Target, ribonuclease Z from Lutibacter sp. (possibly a single domain): MKITKTDNYLLIKPNGGSITEFVEKLIKEEKLIKENNLILDISEKFNTDFLNLNVFLPLNKQHKQNGTSFVIIFNNAFEEDLLDELDIVPTLTEAIDIIEMDNISRDLGF

Starting binder, a nanobody numbered sequentially along its chain: EVQLQESGGGLVQAGGSLRLSCAASGRTGGIFMFGWFRQAPGKEREFVAEIKRLTSSTYYADSVKGRFTISRDNAKNTVYLQMNSLKPEDTAVYYCAALVKLDPAEVYWGQGTQVTVSS

Folding the sequences together gives this model.
Amino acid sequence: MKITKTDNYLLIKPNGGSITEFVEKLIKEEKLIKENNLILDISEKFNTDFLNLNVFLPLNKQHKQNGTSFVIIFNNAFEEDLLDELDIVPTLTEAIDIIEMDNISRDLGF
Amino acid sequence: EVQLQESGGGLVQAGGSLRLSCAASGRTGGIFMFGWFRQAPGKEREFVAEIKRLTSSTYYADSVKGRFTISRDNAKNTVYLQMNSLKPEDTAVYYCAALVKLDPAEVYWGQGTQVTVSS
Repeated sequence: MKITKTDNYLLIKPNGGSITEFVEKLIKEEKLIKENNLILDISEKFNTDFLNLNVFLPLNKQHKQNGTSFVIIFNNAFEEDLLDELDIVPTLTEAIDIIEMDNISRDLGF
Repeated sequence: EVQLQESGGGLVQAGGSLRLSCAASGRTGGIFMFGWFRQAPGKEREFVAEIKRLTSSTYYADSVKGRFTISRDNAKNTVYLQMNSLKPEDTAVYYCAALVKLDPAEVYWGQGTQVTVSS
């Protein structure tokens, strides 16, 4: 997987393999990933017709507990692919906006 | 400016259900998320549930997860809190809140609605 670090988030892109293999790699990097706001750009690497986003729920819960944001970029998502607890947006610009507003919301007591 | 009006509070027996509503008016296009908070007498206000406008993602306090459901109706600019399996510990004034994407960002609060759960 390819990791790009910024001042405000990590941008992570899979570079091959299955979604399960990708999640396993993320879990192995737990300390780095858990302590940062995270943007996963999965829009170009996985077959959207059979994508199971449930695999990301444990990581999303860890971020919520640690006070960091977890946002998925998925530009081909249909409404039925969405999960109640995941932040899914079609573009990086929207993902960055979610992170910035999450930071503000935590400061204001949300 | 955004104004929030809660409704649906009242007295209910333990194990019962209530549905709270929060109608938003004014410049609602800048709302980033809605939240429900509650405050029991002598306690600090606590988070209950939130829903983001753009992603529809939801999040719940552990004490209410599985019993409460937050939802929204875009056409009415209204957010709901369905409260099931109510307990005496849920007794509080419930507040609707909206985080608005302004410069700077601001939180707007409703006046609150009383929920009383009797044993």

The target site combines helical residues, including K64, I98, M101, D102, I104, S105 and L108, with an acidic loop running from D84 to V89 and the C-terminal F110. All structures and outcomes here come from computation, with no affinity measured. Changes always refer to the binder, and each candidate is compared with the working design, the best so far.

What follows from F32M/T55F, given that F32 in CDR1 rests on target I98 and M101, and T55 in CDR2 hydrogen-bonds to target D87? The pair is computed to be unfavorable. No reliable pose emerges, though both removing the ring at 32 and removing the hydroxyl at 55 are plausible costs.

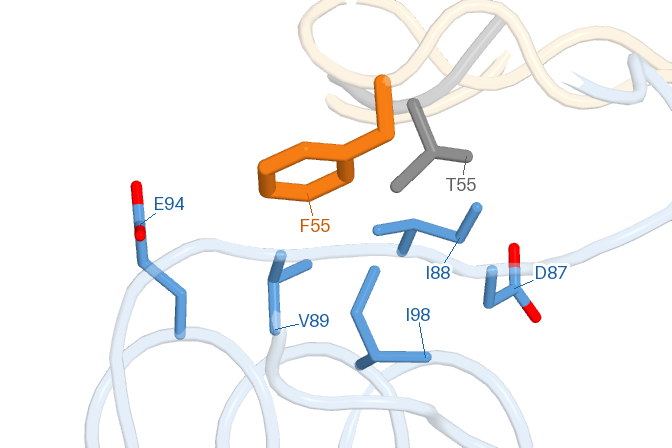
T55F near target D87 and I98, with the old side chain gray, the new one orange and target residues blue. The close-ups each come from a single predicted structure, whose polar contacts are dashed; the description keeps to bonds found in a majority of the models.

In CDR3, K101 forms a salt bridge with target D97 and lies against target M101. How does K101R fare? Predicted binding is essentially unchanged. Arginine keeps the positive charge and both interactions, but K101 stays in the working design.

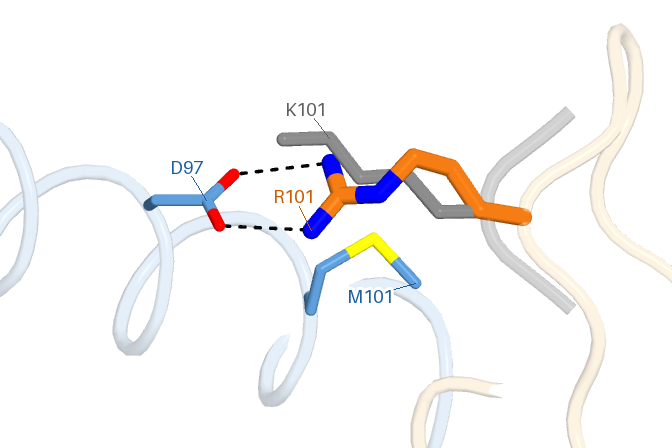
K101R beside target D97 and M101.

What about G35S/S57T, where G35 in CDR1 grazes target F110 and S57 in CDR2 hydrogen-bonds to target D87? Predicted binding is reduced. Both changes add bulk and might crowd the interface, but the model is too uncertain to show it.

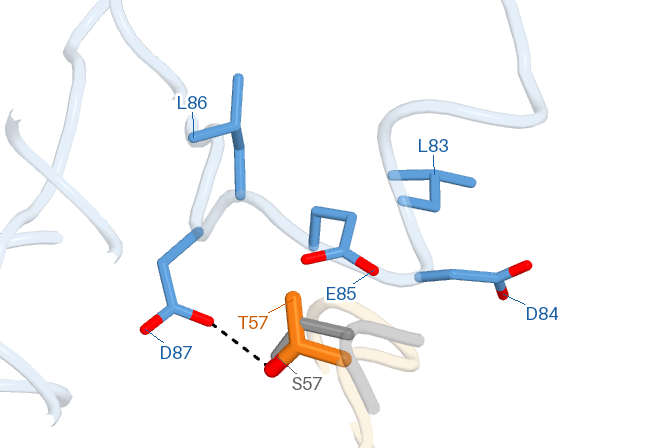
S57T by target residues L83 to D87.

M33 in CDR1 leans on target F110, while T55 bonds to target D87. What does M33S/T55H do? It is computed to be unfavorable, and the binder cannot be placed with confidence. Serine may be too short to reach F110, although histidine could also be responsible.

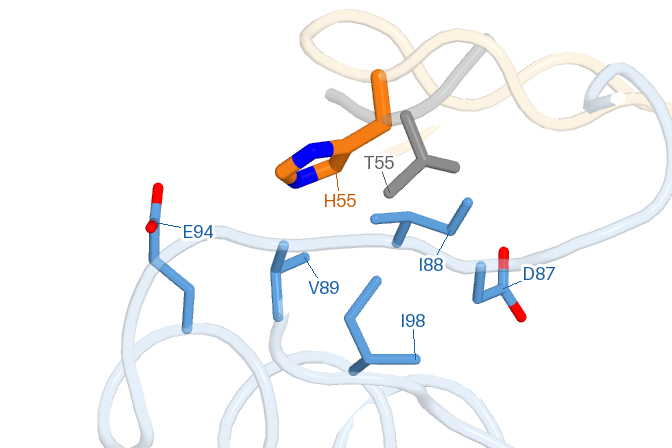
T55H near target D87, V89 and I98.

How does S57R/K101T compare, replacing a hydrogen-bond partner of target D87 and the salt-bridge partner of target D97? Predicted binding falls, with no dependable pose. Offering arginine to an acidic loop is apparently not enough, at least when the charge at 101 is removed too.

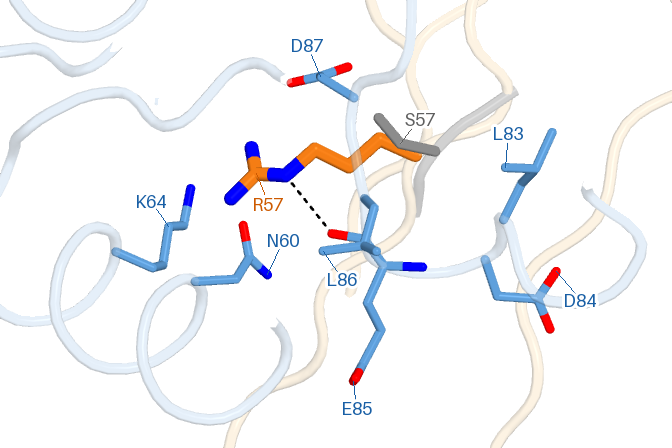
S57R among target K64 and residues L83 to D87.

In CDR2, K52 forms salt bridges with target D87 and D102, close to the like-charged target K64, on which binder Y59 rests. What is the effect of K52Y/Y59R? Predicted binding is greatly reduced, and no trustworthy complex results. Tyrosine cannot make salt bridges and arginine may repel K64, so either could contribute.

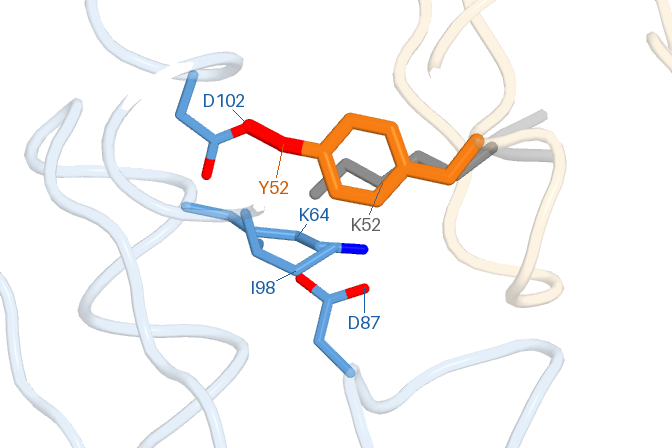
K52Y with target K64, D87 and D102.

What happens with M33D/A105P, when M33 contacts target F110 and A105 in CDR3 contacts target I104? The candidate is computed to be unfavorable. Its pose is unresolved, but aspartate would add negative charge near target D102, and proline could constrain CDR3.

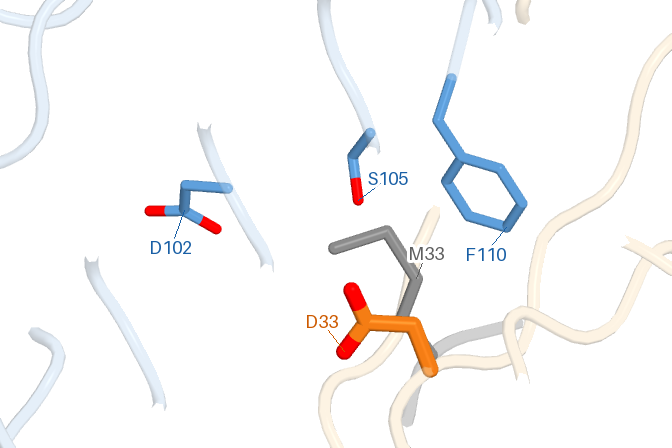
M33D near target D102, S105 and F110.

And M33D/S56G, which alters the same F110 contact along with a CDR2 serine that brushes target D84? Predicted binding is reduced here too, again without a credible pose. The shared aspartate is a suspect, though it is never tested alone.

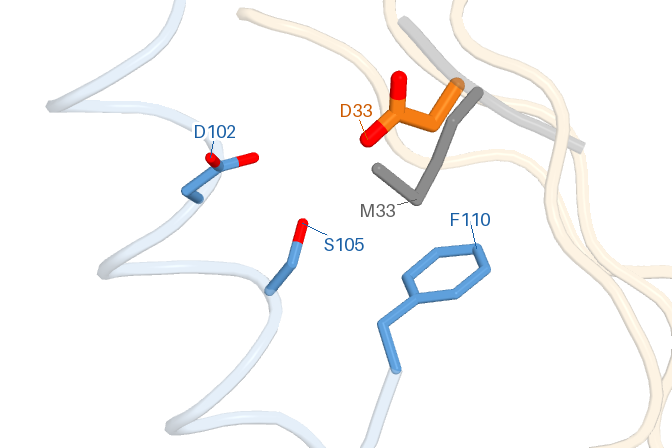
M33D alongside target D102, S105 and F110.

V107 in CDR3 nestles against target L108 and F110. How does V107S fare? Predicted binding is improved, and this becomes the working design. Serine only skims L108, and binder K101 loses its bridge to target D97, but binder F32 gains target I104 and binder L99 gains L108. The smaller residue may let its neighbors settle differently against the helix.

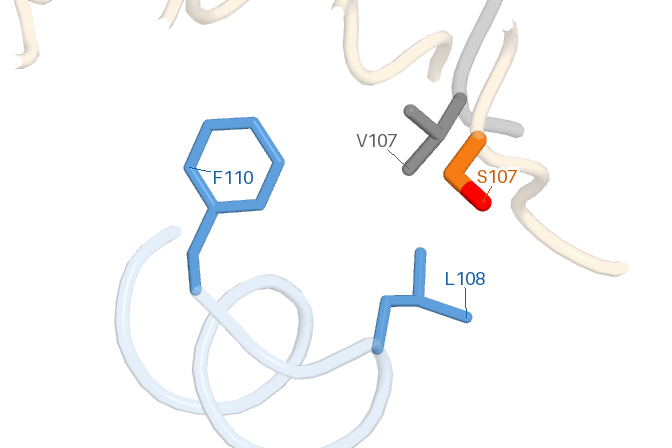
V107S beside target L108 and F110.

With K101 now only just reaching target M101, what does K101R do? Predicted binding stays about level, so lysine remains. Arginine restores the bridge to target D97 and packs on M101, suggesting that this bridge adds little overall.

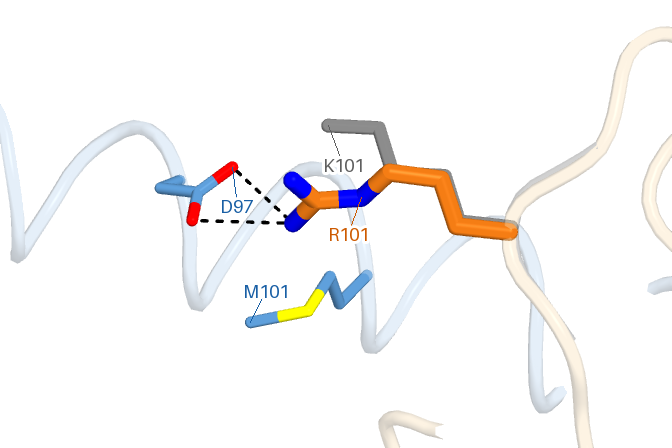
K101R with target D97 and M101.

K52 pairs with target D87 and D102, and T55 bonds to D87 while touching target I98. Where does K52R/T55Q lead? It is computed to be strongly unfavorable. Arginine retains the salt bridges, whereas glutamine keeps I98 but loses D87. Binder M33 also parts from target S105, and binder L54 from I98. The fit around D87 seems to depend on shape as well as charge.

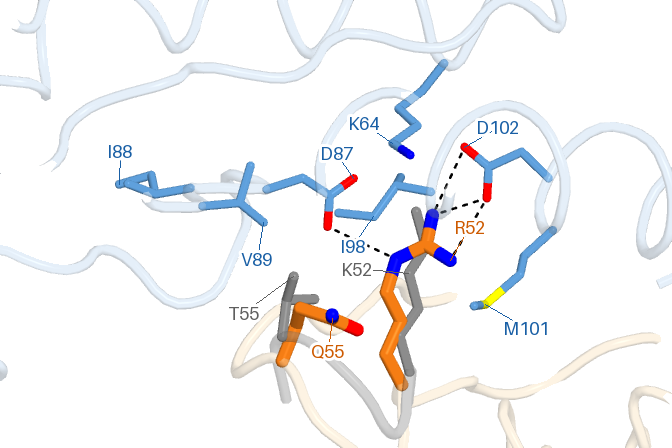
K52R/T55Q among target K64, D87, I98 and D102.

What comes of A105T/E106Q in CDR3, where A105 lightly touches target I104 and L108, and E106 grazes L108? Predicted binding is reduced. Threonine makes no consistent contact and glutamine still only grazes L108, differences too small to explain the result.

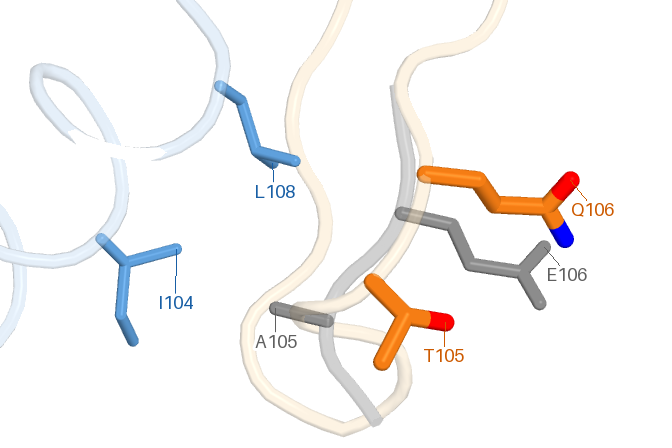
A105T/E106Q near target I104 and L108.

M33 now lies against target S105 and F110, while R53 in CDR2 has no lasting target contact. How does M33K/R53V compare? The pair is computed to be favorable and is carried forward. Lysine hydrogen-bonds to S105, valine makes no regular contact, and binder L99 lets go of target L108. A long, positive hydrogen-bond donor plausibly suits this acidic surface, but an indirect contribution from R53V cannot be excluded.

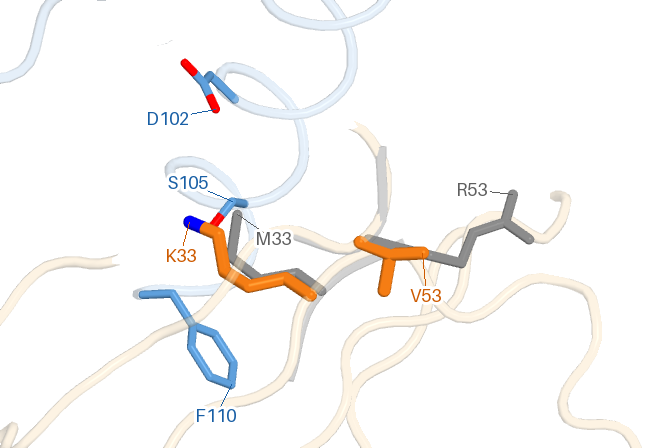
M33K/R53V with target D102, S105 and F110.

The backbone of T58 in CDR2 hydrogen-bonds to the backbone of target D84. What does T58S do? Predicted binding is about the same, and T58 is kept. The bond survives, as is reasonable for one that uses no side-chain atoms.

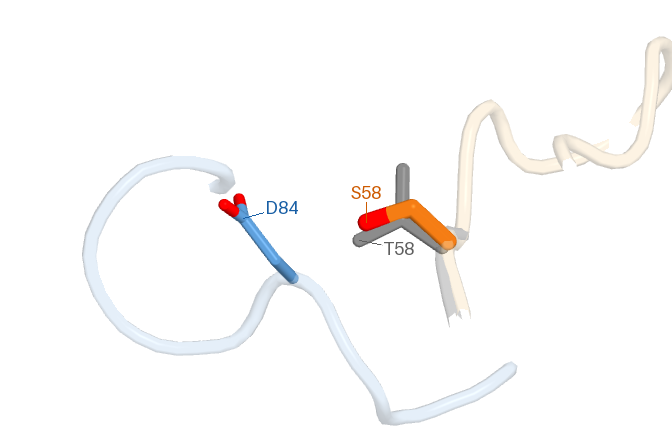
T58S next to target D84.

What about S56N/E106N, at positions that merely brush target D84 and L108, respectively? Predicted binding drops sharply. N56 still brushes D84 and N106 packs more closely on L108, so the contacts do not account for the loss.

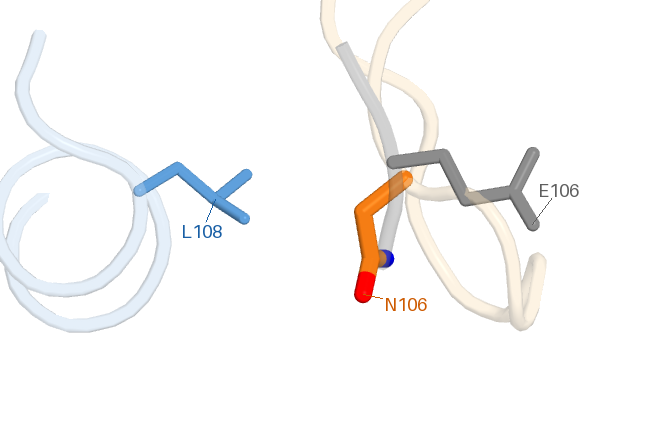
E106N beside target L108.

F32 currently sits on target M101 and I104. How does F32M fare alone? It is computed to be unfavorable. Methionine holds M101 but loses I104, and binder K52 picks up M101. The broad, rigid ring probably covers this hydrophobic helix face better than a flexible chain does.

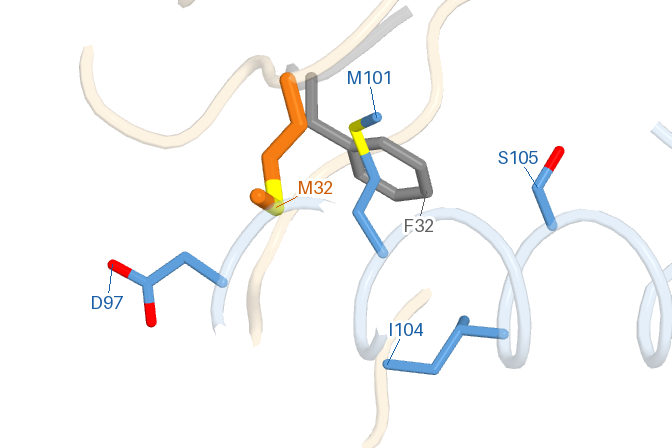
F32M against target M101, I104 and S105.

K101 now rests on target I104, and S107 skims target L108. What is the result of K101R/S107V? Predicted binding is improved, giving a new working design. Arginine lies on target M101, and valine regains L108 and target F110. Binder K33 adds a hydrogen bond to the F110 backbone, S57 packs on target D87, and F32 trades target I104 for I98, which T55 releases. Since V107S was favorable earlier and K101R was neutral alone, the gain probably depends on context, perhaps including K33.

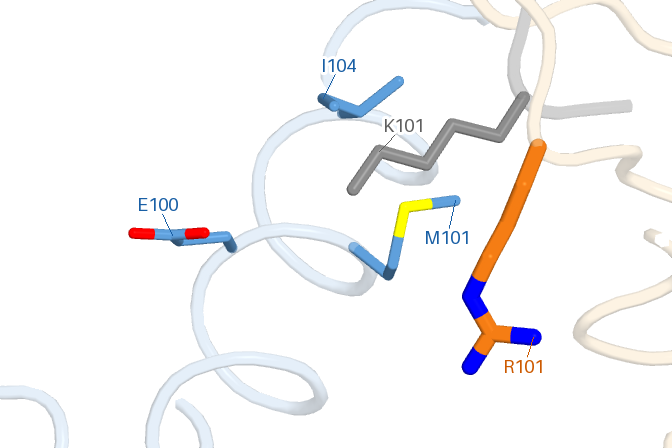
K101R near target E100, M101 and I104.

K33 bonds to target S105 and the F110 backbone, and S57 bonds to target D87. What follows from K33T/S57Y? The pair is computed to be strongly unfavorable. Threonine touches F110 but makes neither bond. Tyrosine spreads across target K64, E85, L86 and D87 without serine's hydrogen bond, while binder L54 loses target I98 and T55 loses its packing on D87. The broader contact apparently cannot replace these specific interactions.

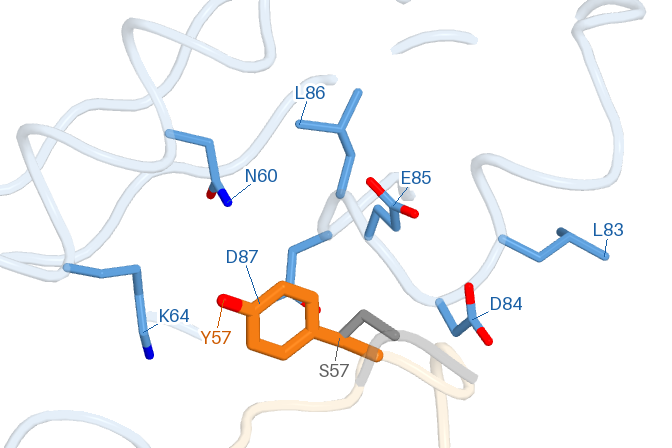
S57Y among target K64, E85, L86 and D87.

The best design overall carries M33K/R53V/K101R, with valine restored at 107. Its interface is confidently modelled, and its predicted binding is greatly improved over the start.

Final binder: EVQLQESGGGLVQAGGSLRLSCAASGRTGGIFKFGWFRQAPGKEREFVAEIKVLTSSTYYADSVKGRFTISRDNAKNTVYLQMNSLKPEDTAVYYCAALVRLDPAEVYWGQGTQVTVSS

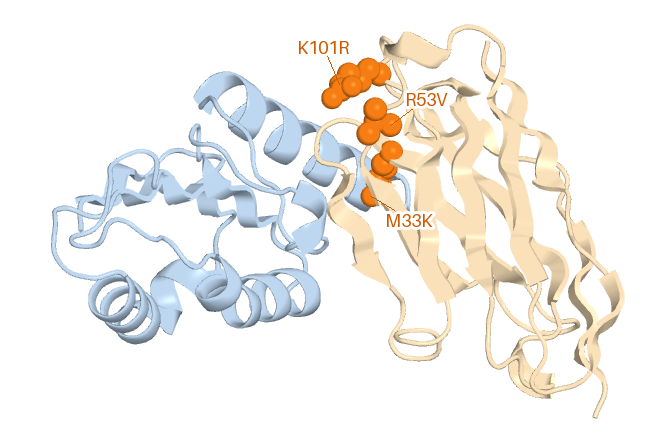
The final complex, with the target pale blue, the binder pale orange and side chains that differ from the start as orange spheres.

The predictions favor a binder that combines polar contacts with hydrophobic cover. In CDR2, K52 bridges target D87 and D102, the small hydroxyl-bearing T55 and S57 bond to D87, and Y59 rests on target K64. Position 58 meets target D84 through its backbone and accepts threonine or serine.

On the helix, the predictions favor phenylalanine over methionine at binder position 32, covering target I98 and M101, and accept either lysine or arginine at 101. Target F110 is surrounded by binder F37, A97, L99 and V107, although the preference at 107 appears to depend on the other residues present. The best design places lysine at 33, long enough to bond with both target S105 and the F110 backbone.

The predictions argue against short or acidic residues at binder position 33, larger ones at 55 and 57, and replacing K52 or the lightly contacting S56, A105 and E106. Those warnings all come from paired changes, so they do not establish the cost of any single one.